# Reshaping an antibody interface with Rpo11

The target is DNA-directed RNA polymerase subunit Rpo11: MKISNFMEISVVKKDDKTLLLEFKDESFTLTNVLREFLFKDENVLEAADFQEHPLLENPKLWVKVEKGSPITALKKAARNALKEVEQLKKEVEKTLG

The starting antibody Fv, numbered sequentially along each chain, is: VH: QVQLKQSDAELVKPGASVKISCKASGYYQFNGATHWVKQKPEQGLDWIGYIVDAKGKIKYNEKFKDKVTLTADKSSSTASMHLNSLTSEDSAVYFCKRQIGFLYYWGQGTTLTVSS VL: DILMTQSHKFMSTSVGDRVSITCKASQDVSKSLAWYQQKPGRSPKVLIYSASNRQTGVPDRFTGSGSGTDFTLTISNVQSEDLTDYFCQQSQETPLTFGVGTKLELK

Computed backbone of the complex, before any changes:
Amino acid sequence: MKISNFMEISVVKKDDKTLLLEFKDESFTLTNVLREFLFKDENVLEAADFQEHPLLENPKLWVKVEKGSPITALKKAARNALKEVEQLKKEVEKTLG
Amino acid sequence: QVQLKQSDAELVKPGASVKISCKASGYYQFNGATHWVKQKPEQGLDWIGYIVDAKGKIKYNEKFKDKVTLTADKSSSTASMHLNSLTSEDSAVYFCKRQIGFLYYWGQGTTLTVSS
Amino acid sequence: DILMTQSHKFMSTSVGDRVSITCKASQDVSKSLAWYQQKPGRSPKVLIYSASNRQTGVPDRFTGSGSGTDFTLTISNVQSEDLTDYFCQQSQETPLTFGVGTKLELK
């Protein structure tokens, strides 16, 4: 049973080197963060987050890699984003405590 | 809609340098690669390279590595291509291109003429 | 570098005909192939992406097919506005490379 307010990710298009995802019920914040970390990956040729019709469409995230799998690149980006949030949490605790 | 607007046509002398710019505008955030392509009259297209940002990923086609320097300014959404030591072989139309998902955006082209 | 070969520089056809333009890659590019149309003095316009997917706004008379090394752009019921240049481009690996183009002319 699915809870209606839970974030949902769907695959719009996938091939060997490309991945286009739709993030349902999500703001540009998550896709923007993921895009930032994707660009730190030397294997990522293209990454973008976009919304063509801002009132009618969910945010989308596009990834194209030169080698390997775009899914691997995305998982790596998500792990690195998590590390950054964990580090922020530690700094907040240390500084404001 | 995303639009790519390139700088005006250039007429330059051999040995000079030139900068061709490509400015993105639109209604959404785009932080992807800007590709550059050369087209000589009645010839095919040559891929020059891409740039993501000034400190980010840059890739050159080896045949243009010593001719071209790509730069980007995120604050103005502008990518630029610098061509050095110009010769008549550099006379061409130069395009910038960005791809977002399955949407393709091309600049209008910038004609470079190197006069002898 | 992956060489993209379009075997015919020129092809003659008549309005209403079916024509097929071919493109061959020197090595496997899977489905990472696009077909472009370019009219004189204009920017390239993508017709087909990922070998067989028609871009939004492209008439259904344009069909892409193939995978690996052999690709075809088919134009059914050719219209007068279709008499222009067509290029393939692989995006499997850098440097990105283009076919030299095929010019479709009136017979």

Every structure and outcome here comes from a computer prediction, and none has been measured in an experiment.

## CDR-H1 and the light chain

The first candidate, H:Y28H + H:G32S, comes out about level with the starting sequence (H: and L: mark the heavy and light chains; target residues have no prefix). In CDR-H1, histidine gives up the tyrosine's packing on F50, while serine reaches E46. Loss and gain may cancel, and the parent sequence, the best so far, stays as it is.

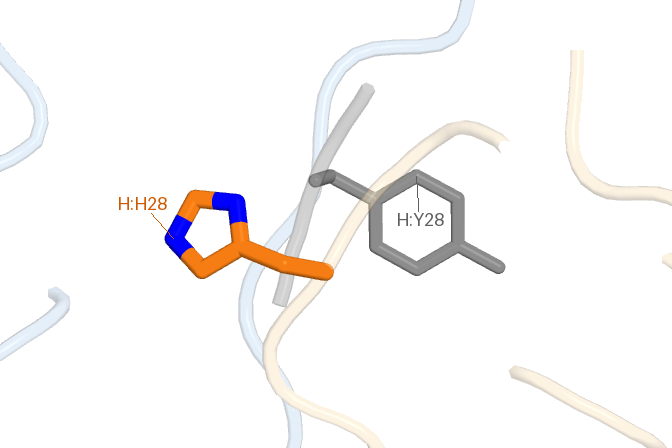
H:Y28H with the old binder laid onto the new pose, old side chain gray and new orange; target residues, blue in close-ups, are too distant to appear. These views use one predicted model apiece and draw its polar contacts as dashes; the text counts only contacts that most of the models share.

L:Q55A + L:S91D comes out ahead in the prediction. Position L:55 in CDR-L2 has no lasting contact before or after, but L:D91 in CDR-L3 forms a salt bridge with K64, which serine left unengaged. That charge pair is the likelier cause, though it is not tested alone. Both changes enter the parent sequence.

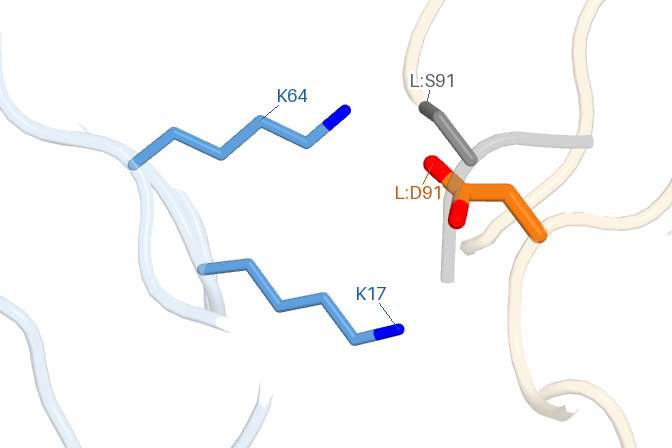
L:S91D beside target K17 and K64.

Back in CDR-H1, H:Q29H + H:N31L falls behind. H:H29 trades packing on R35 for F28 and a backbone hydrogen bond with D49, and H:F30 gains A48. Leucine keeps the F39 and A47 contacts but cannot supply asparagine's hydrogen bond to E36, a loss that may outweigh the gains.

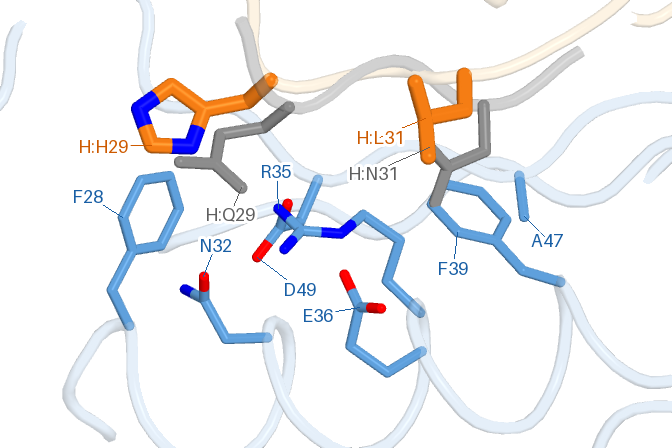
H:Q29H + H:N31L among target F28, R35, E36, F39 and D49.

## CDR-H3 and CDR-H2

H:G101A + H:F102L, in CDR-H3, trails the parent sequence. Alanine rests on F50 and W62, which glycine only grazed, and leucine still meets L20. However, H:I100 loses F50, suggesting that even an added methyl group can displace a neighbor.

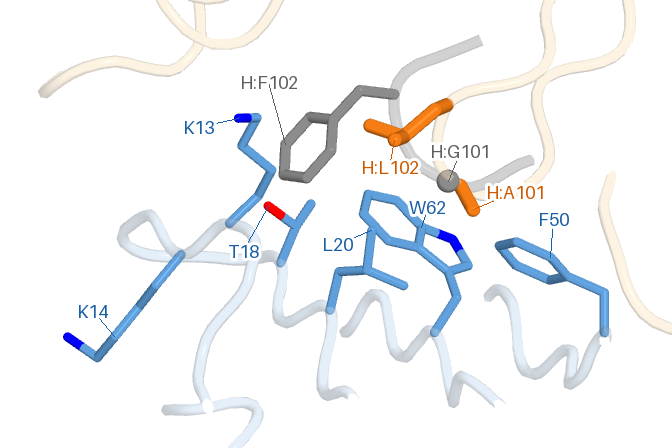
H:G101A + H:F102L near target L20, F50 and W62.

In the same loop, H:Q99N + H:I100F also comes out behind. The original residues lie against W62 and F50, respectively, but the candidate cannot be placed reliably, so no new contacts explain the result.

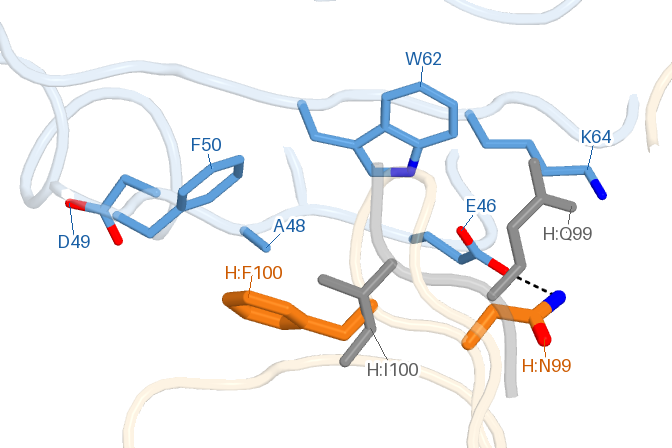
H:Q99N + H:I100F with target F50, W62 and K64.

With H:V52F + H:F102D, the design loses ground. In CDR-H2, the larger H:F52 meets L45 instead of F39, and H:Y50 loses both L45 and its hydrogen bond to E66. Aspartate hardly reaches L20, whose hydrocarbon side chain probably suits phenylalanine better than a charge.

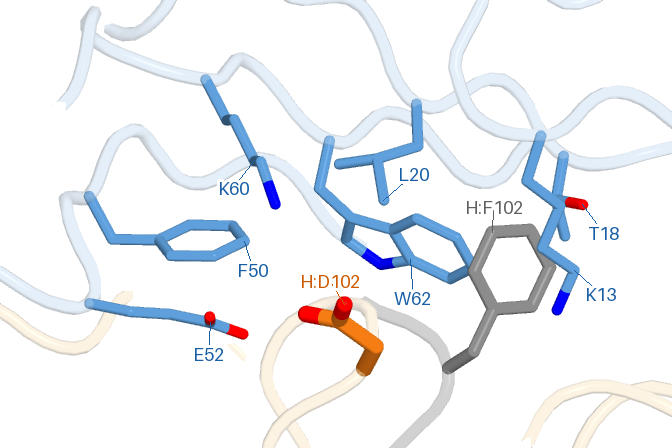
H:F102D near target K13, L20 and W62.

## Around target F39 and E46

The CDR-H1 pair H:N31Y + H:G32L comes out ahead. Tyrosine preserves the hydrogen bond to E36 and the backbone bond with A47, while its broad ring lies along helix residues R35, E36 and F39. Leucine packs against strand residues E46 and A48, where glycine offered little, and H:A33 gains a backbone hydrogen bond to E46. Together these seem to outweigh the bonds to E66 lost by H:Y50 and H:K59. Both changes join the parent sequence.

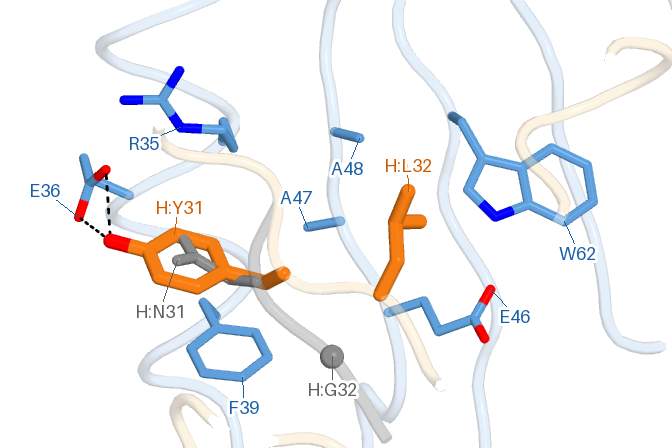
H:N31Y + H:G32L among target R35, E36, F39, E46 and A48.

At the same positions, H:Y31W + H:L32K lands far behind, with no dependable placement on the target. Tryptophan may be too bulky for the tyrosine's site, and lysine may be a poor substitute for leucine's packing despite the nearby acidic E46.

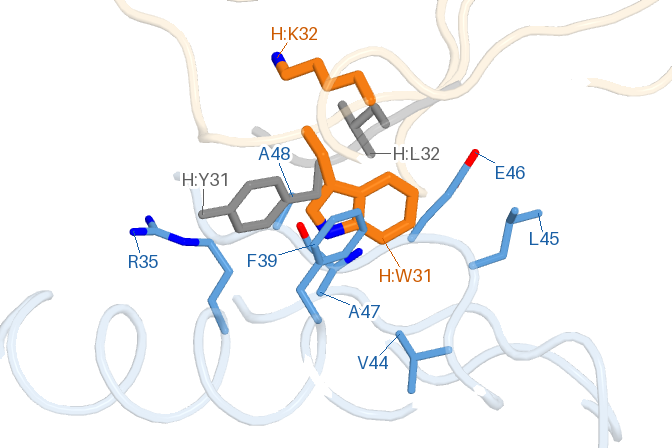
H:Y31W + H:L32K laid onto the earlier pose, with target R35, F39, E46 and A48.

H:Y31M + H:Y50V likewise comes out far behind, and its position on the target is uncertain. Removing the rings that covered the helix and L45 plausibly costs packing, and methionine has no hydroxyl to offer E36.

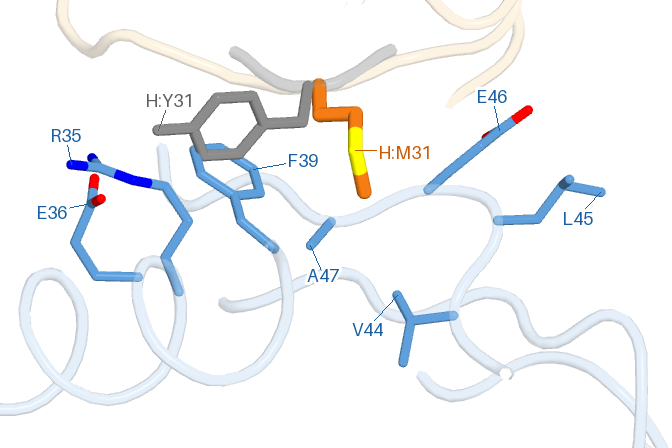
H:Y31M with target R35, E36 and F39.

The prediction puts H:L32R + H:F102H far behind too, without settling on a trustworthy complex. Both changes make a hydrophobic contact more polar, at E46 and A48 for H:32 and at L20 and E52 for H:102. Either could be responsible.

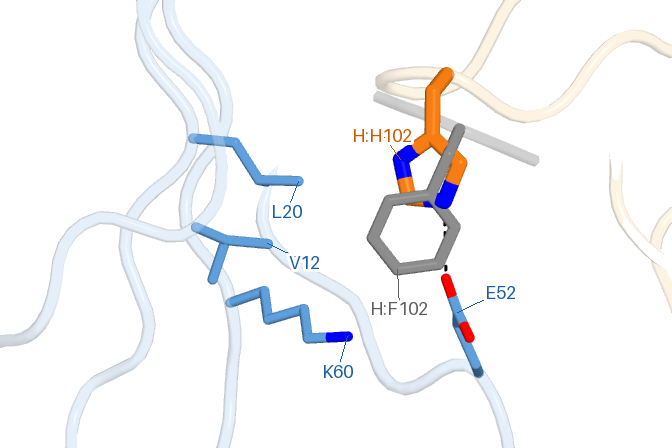
H:F102H near target V12, L20, E52 and K60.

## The strand face at target F50 and W62

H:Y50W + H:I100F finishes behind the parent sequence. Tryptophan retains L45, and H:K57 picks up E66. Phenylalanine keeps isoleucine's contacts with F50 and W62 but not A48. These modest shifts do not clearly explain the outcome.

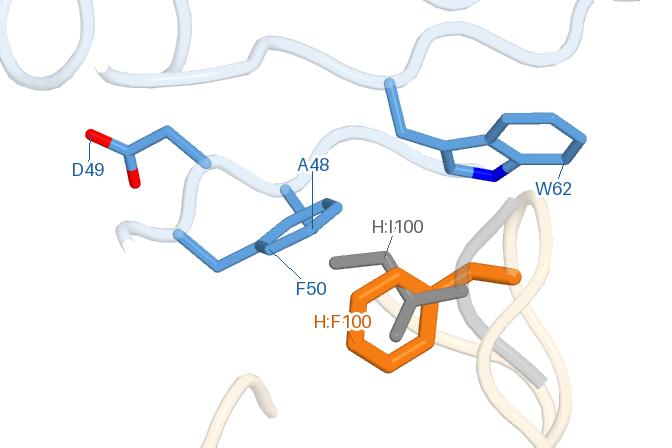
H:I100F beside target A48, F50 and W62.

Placing valines in CDR-H3, H:I100V + H:G101V, also leaves the candidate behind. The shorter H:V100 no longer reaches A48, while H:V101 presses on K13, L20 and W62. Glycine makes little contact here, so its value may lie in the loop shapes it permits.

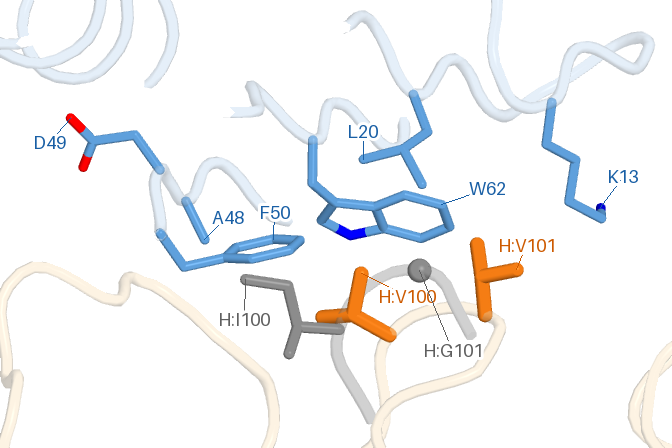
H:I100V + H:G101V among target K13, L20, A48, F50 and W62.

## The target helix and its adjoining loop

H:Y31V + H:A33I, in CDR-H1, drops far behind, and no reliable arrangement emerges. Valine probably cannot span the helix as tyrosine does, and a branched side chain at H:33 may disturb that residue's backbone bond to E46.

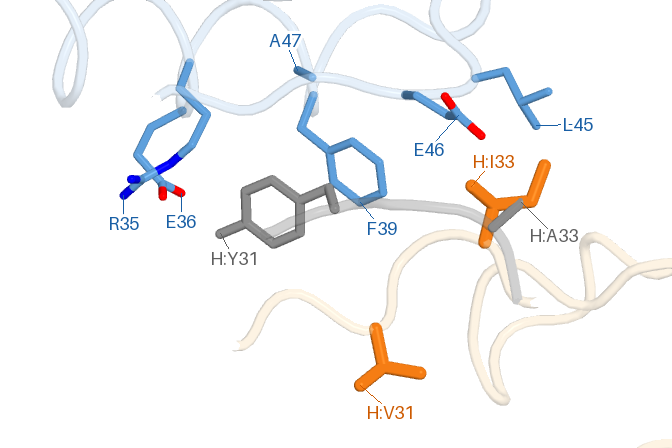
H:Y31V + H:A33I laid onto the earlier pose, with target R35, F39, L45 and E46.

H:Y31N + H:K55D comes out behind. Asparagine holds F39 and A47 but lets go of R35 and E36. In CDR-H2, lysine had rested on F39 and hydrogen-bonded to the backbone of F39, D41 and V44. Aspartate, unable to donate such bonds, makes no lasting contact.

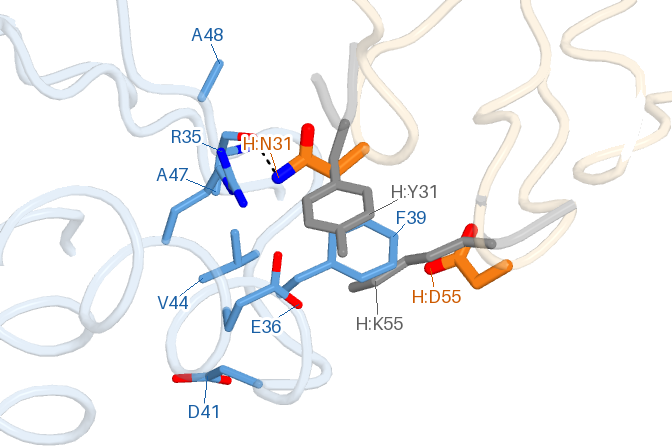
H:Y31N + H:K55D near target R35, E36, F39, D41 and V44.

Within CDR-H2, H:V52K + H:K55I falls far behind, its placement unresolved. The pair puts a charge where valine met hydrophobic F39 and L45, and removes the amine that engaged the target backbone. Lysine's usefulness appears to depend on exactly where it sits.

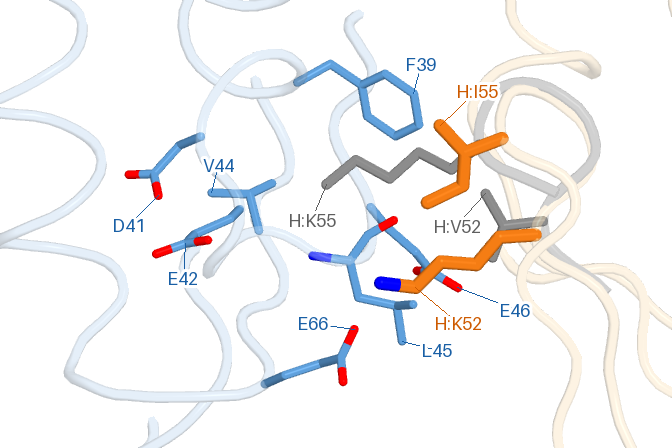
H:V52K + H:K55I laid onto the earlier pose, with target F39, D41, V44 and L45.

## CDR-H1 and CDR-H3 across the strands

H:Y31I + H:I100P trails in the prediction. Isoleucine keeps F39 and A47 but loses R35 and E36, and proline only brushes F50 and W62. Although H:F30 gains D49, H:L32 leaves A48 and H:V52 leaves F39, suggesting a wider loosening.

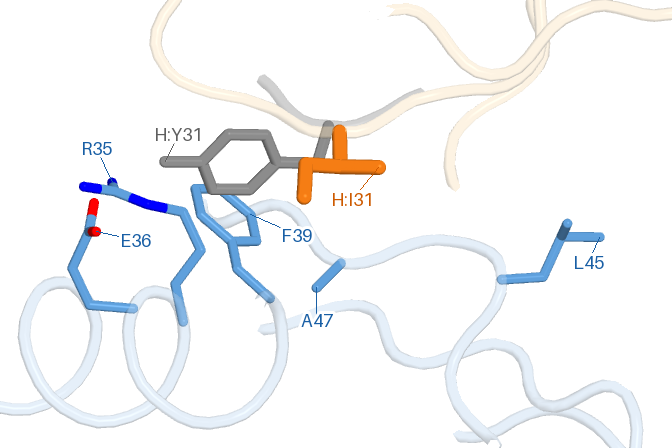
H:Y31I with target R35, E36, F39 and A47.

The methionine pair H:L32M + H:G101M comes out behind. H:M32 keeps A48 and exchanges E46 for W62, while H:M101 reaches K13 and W62. Again, added contact at H:101 brings no net benefit, consistent with a preference for glycine.

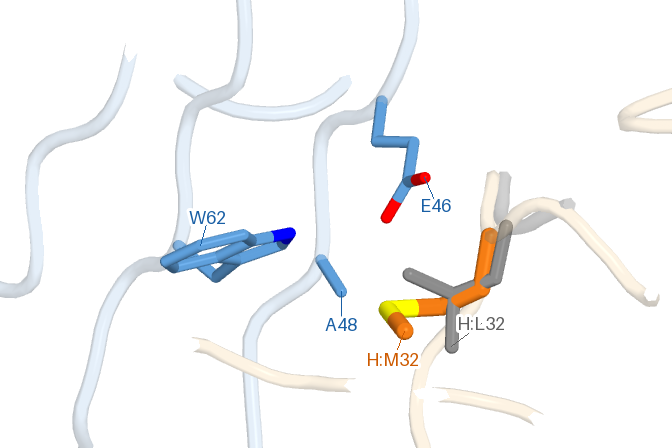
H:L32M beside target E46, A48 and W62.

In CDR-H3, H:I100L + H:L103K moves ahead and becomes the parent sequence. H:L100 keeps F50 and W62 while releasing A48, and H:K103 replaces packing on F50 with a salt bridge to E52. H:Y28 now meets F50. H:Y31 gains A48 and a hydrogen bond to R35, giving up E36 and its backbone bond with A47. The new charge pair is a plausible contributor, but its effect cannot be separated from this repacking.

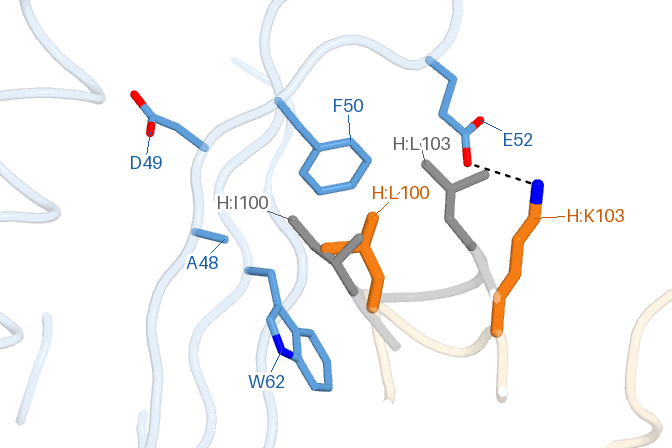
H:I100L + H:L103K among target A48, F50, E52 and W62.

## The whole interface

The best design overall carries H:N31Y + H:G32L + H:I100L + H:L103K + L:Q55A + L:S91D. It comes out far ahead of the starting sequence, with moderate confidence in the predicted interface.

Its sequence is: VH: QVQLKQSDAELVKPGASVKISCKASGYYQFYLATHWVKQKPEQGLDWIGYIVDAKGKIKYNEKFKDKVTLTADKSSSTASMHLNSLTSEDSAVYFCKRQLGFKYYWGQGTTLTVSS VL: DILMTQSHKFMSTSVGDRVSITCKASQDVSKSLAWYQQKPGRSPKVLIYSASNRATGVPDRFTGSGSGTDFTLTISNVQSEDLTDYFCQQDQETPLTFGVGTKLELK

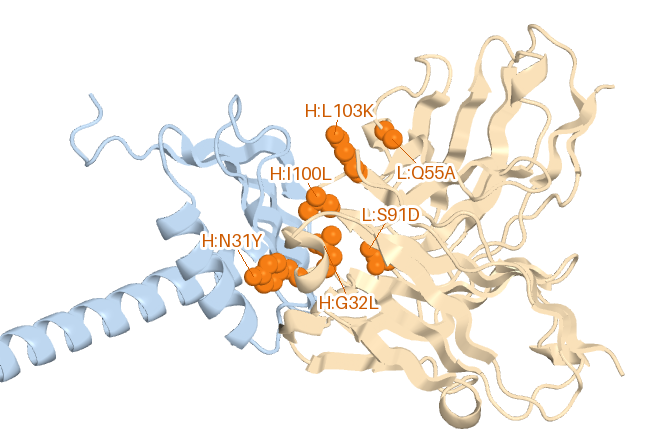
The final complex, with the target pale blue, the binder pale orange and side chains that differ from the start as orange spheres.

The predictions favor hydrophobic packing supported by matched charges, although paired changes make each position's preference an inference. Around the target helix, they favor tyrosine at H:31 against R35 and F39, a compact nonpolar residue at H:52, and lysine at H:55 for the backbone of D41 and V44. Nearby, they favor leucine at H:32, a small H:A33 bonding to E46 through its backbone, and H:Y50 over L45.

On the strands, the preferred combination has H:Q99 at W62 and K64, leucine at H:100 over F50 and W62, glycine at H:101, and phenylalanine at H:102 against L20. Salt bridges join L:D91 to K64, H:K103 to E52 and H:K57 to E66.

The predictions argue against replacing H:Y31 or H:K55, placing positive charge at H:32 or H:52, putting phenylalanine or proline at H:100, enlarging H:G101, or making H:F102 polar.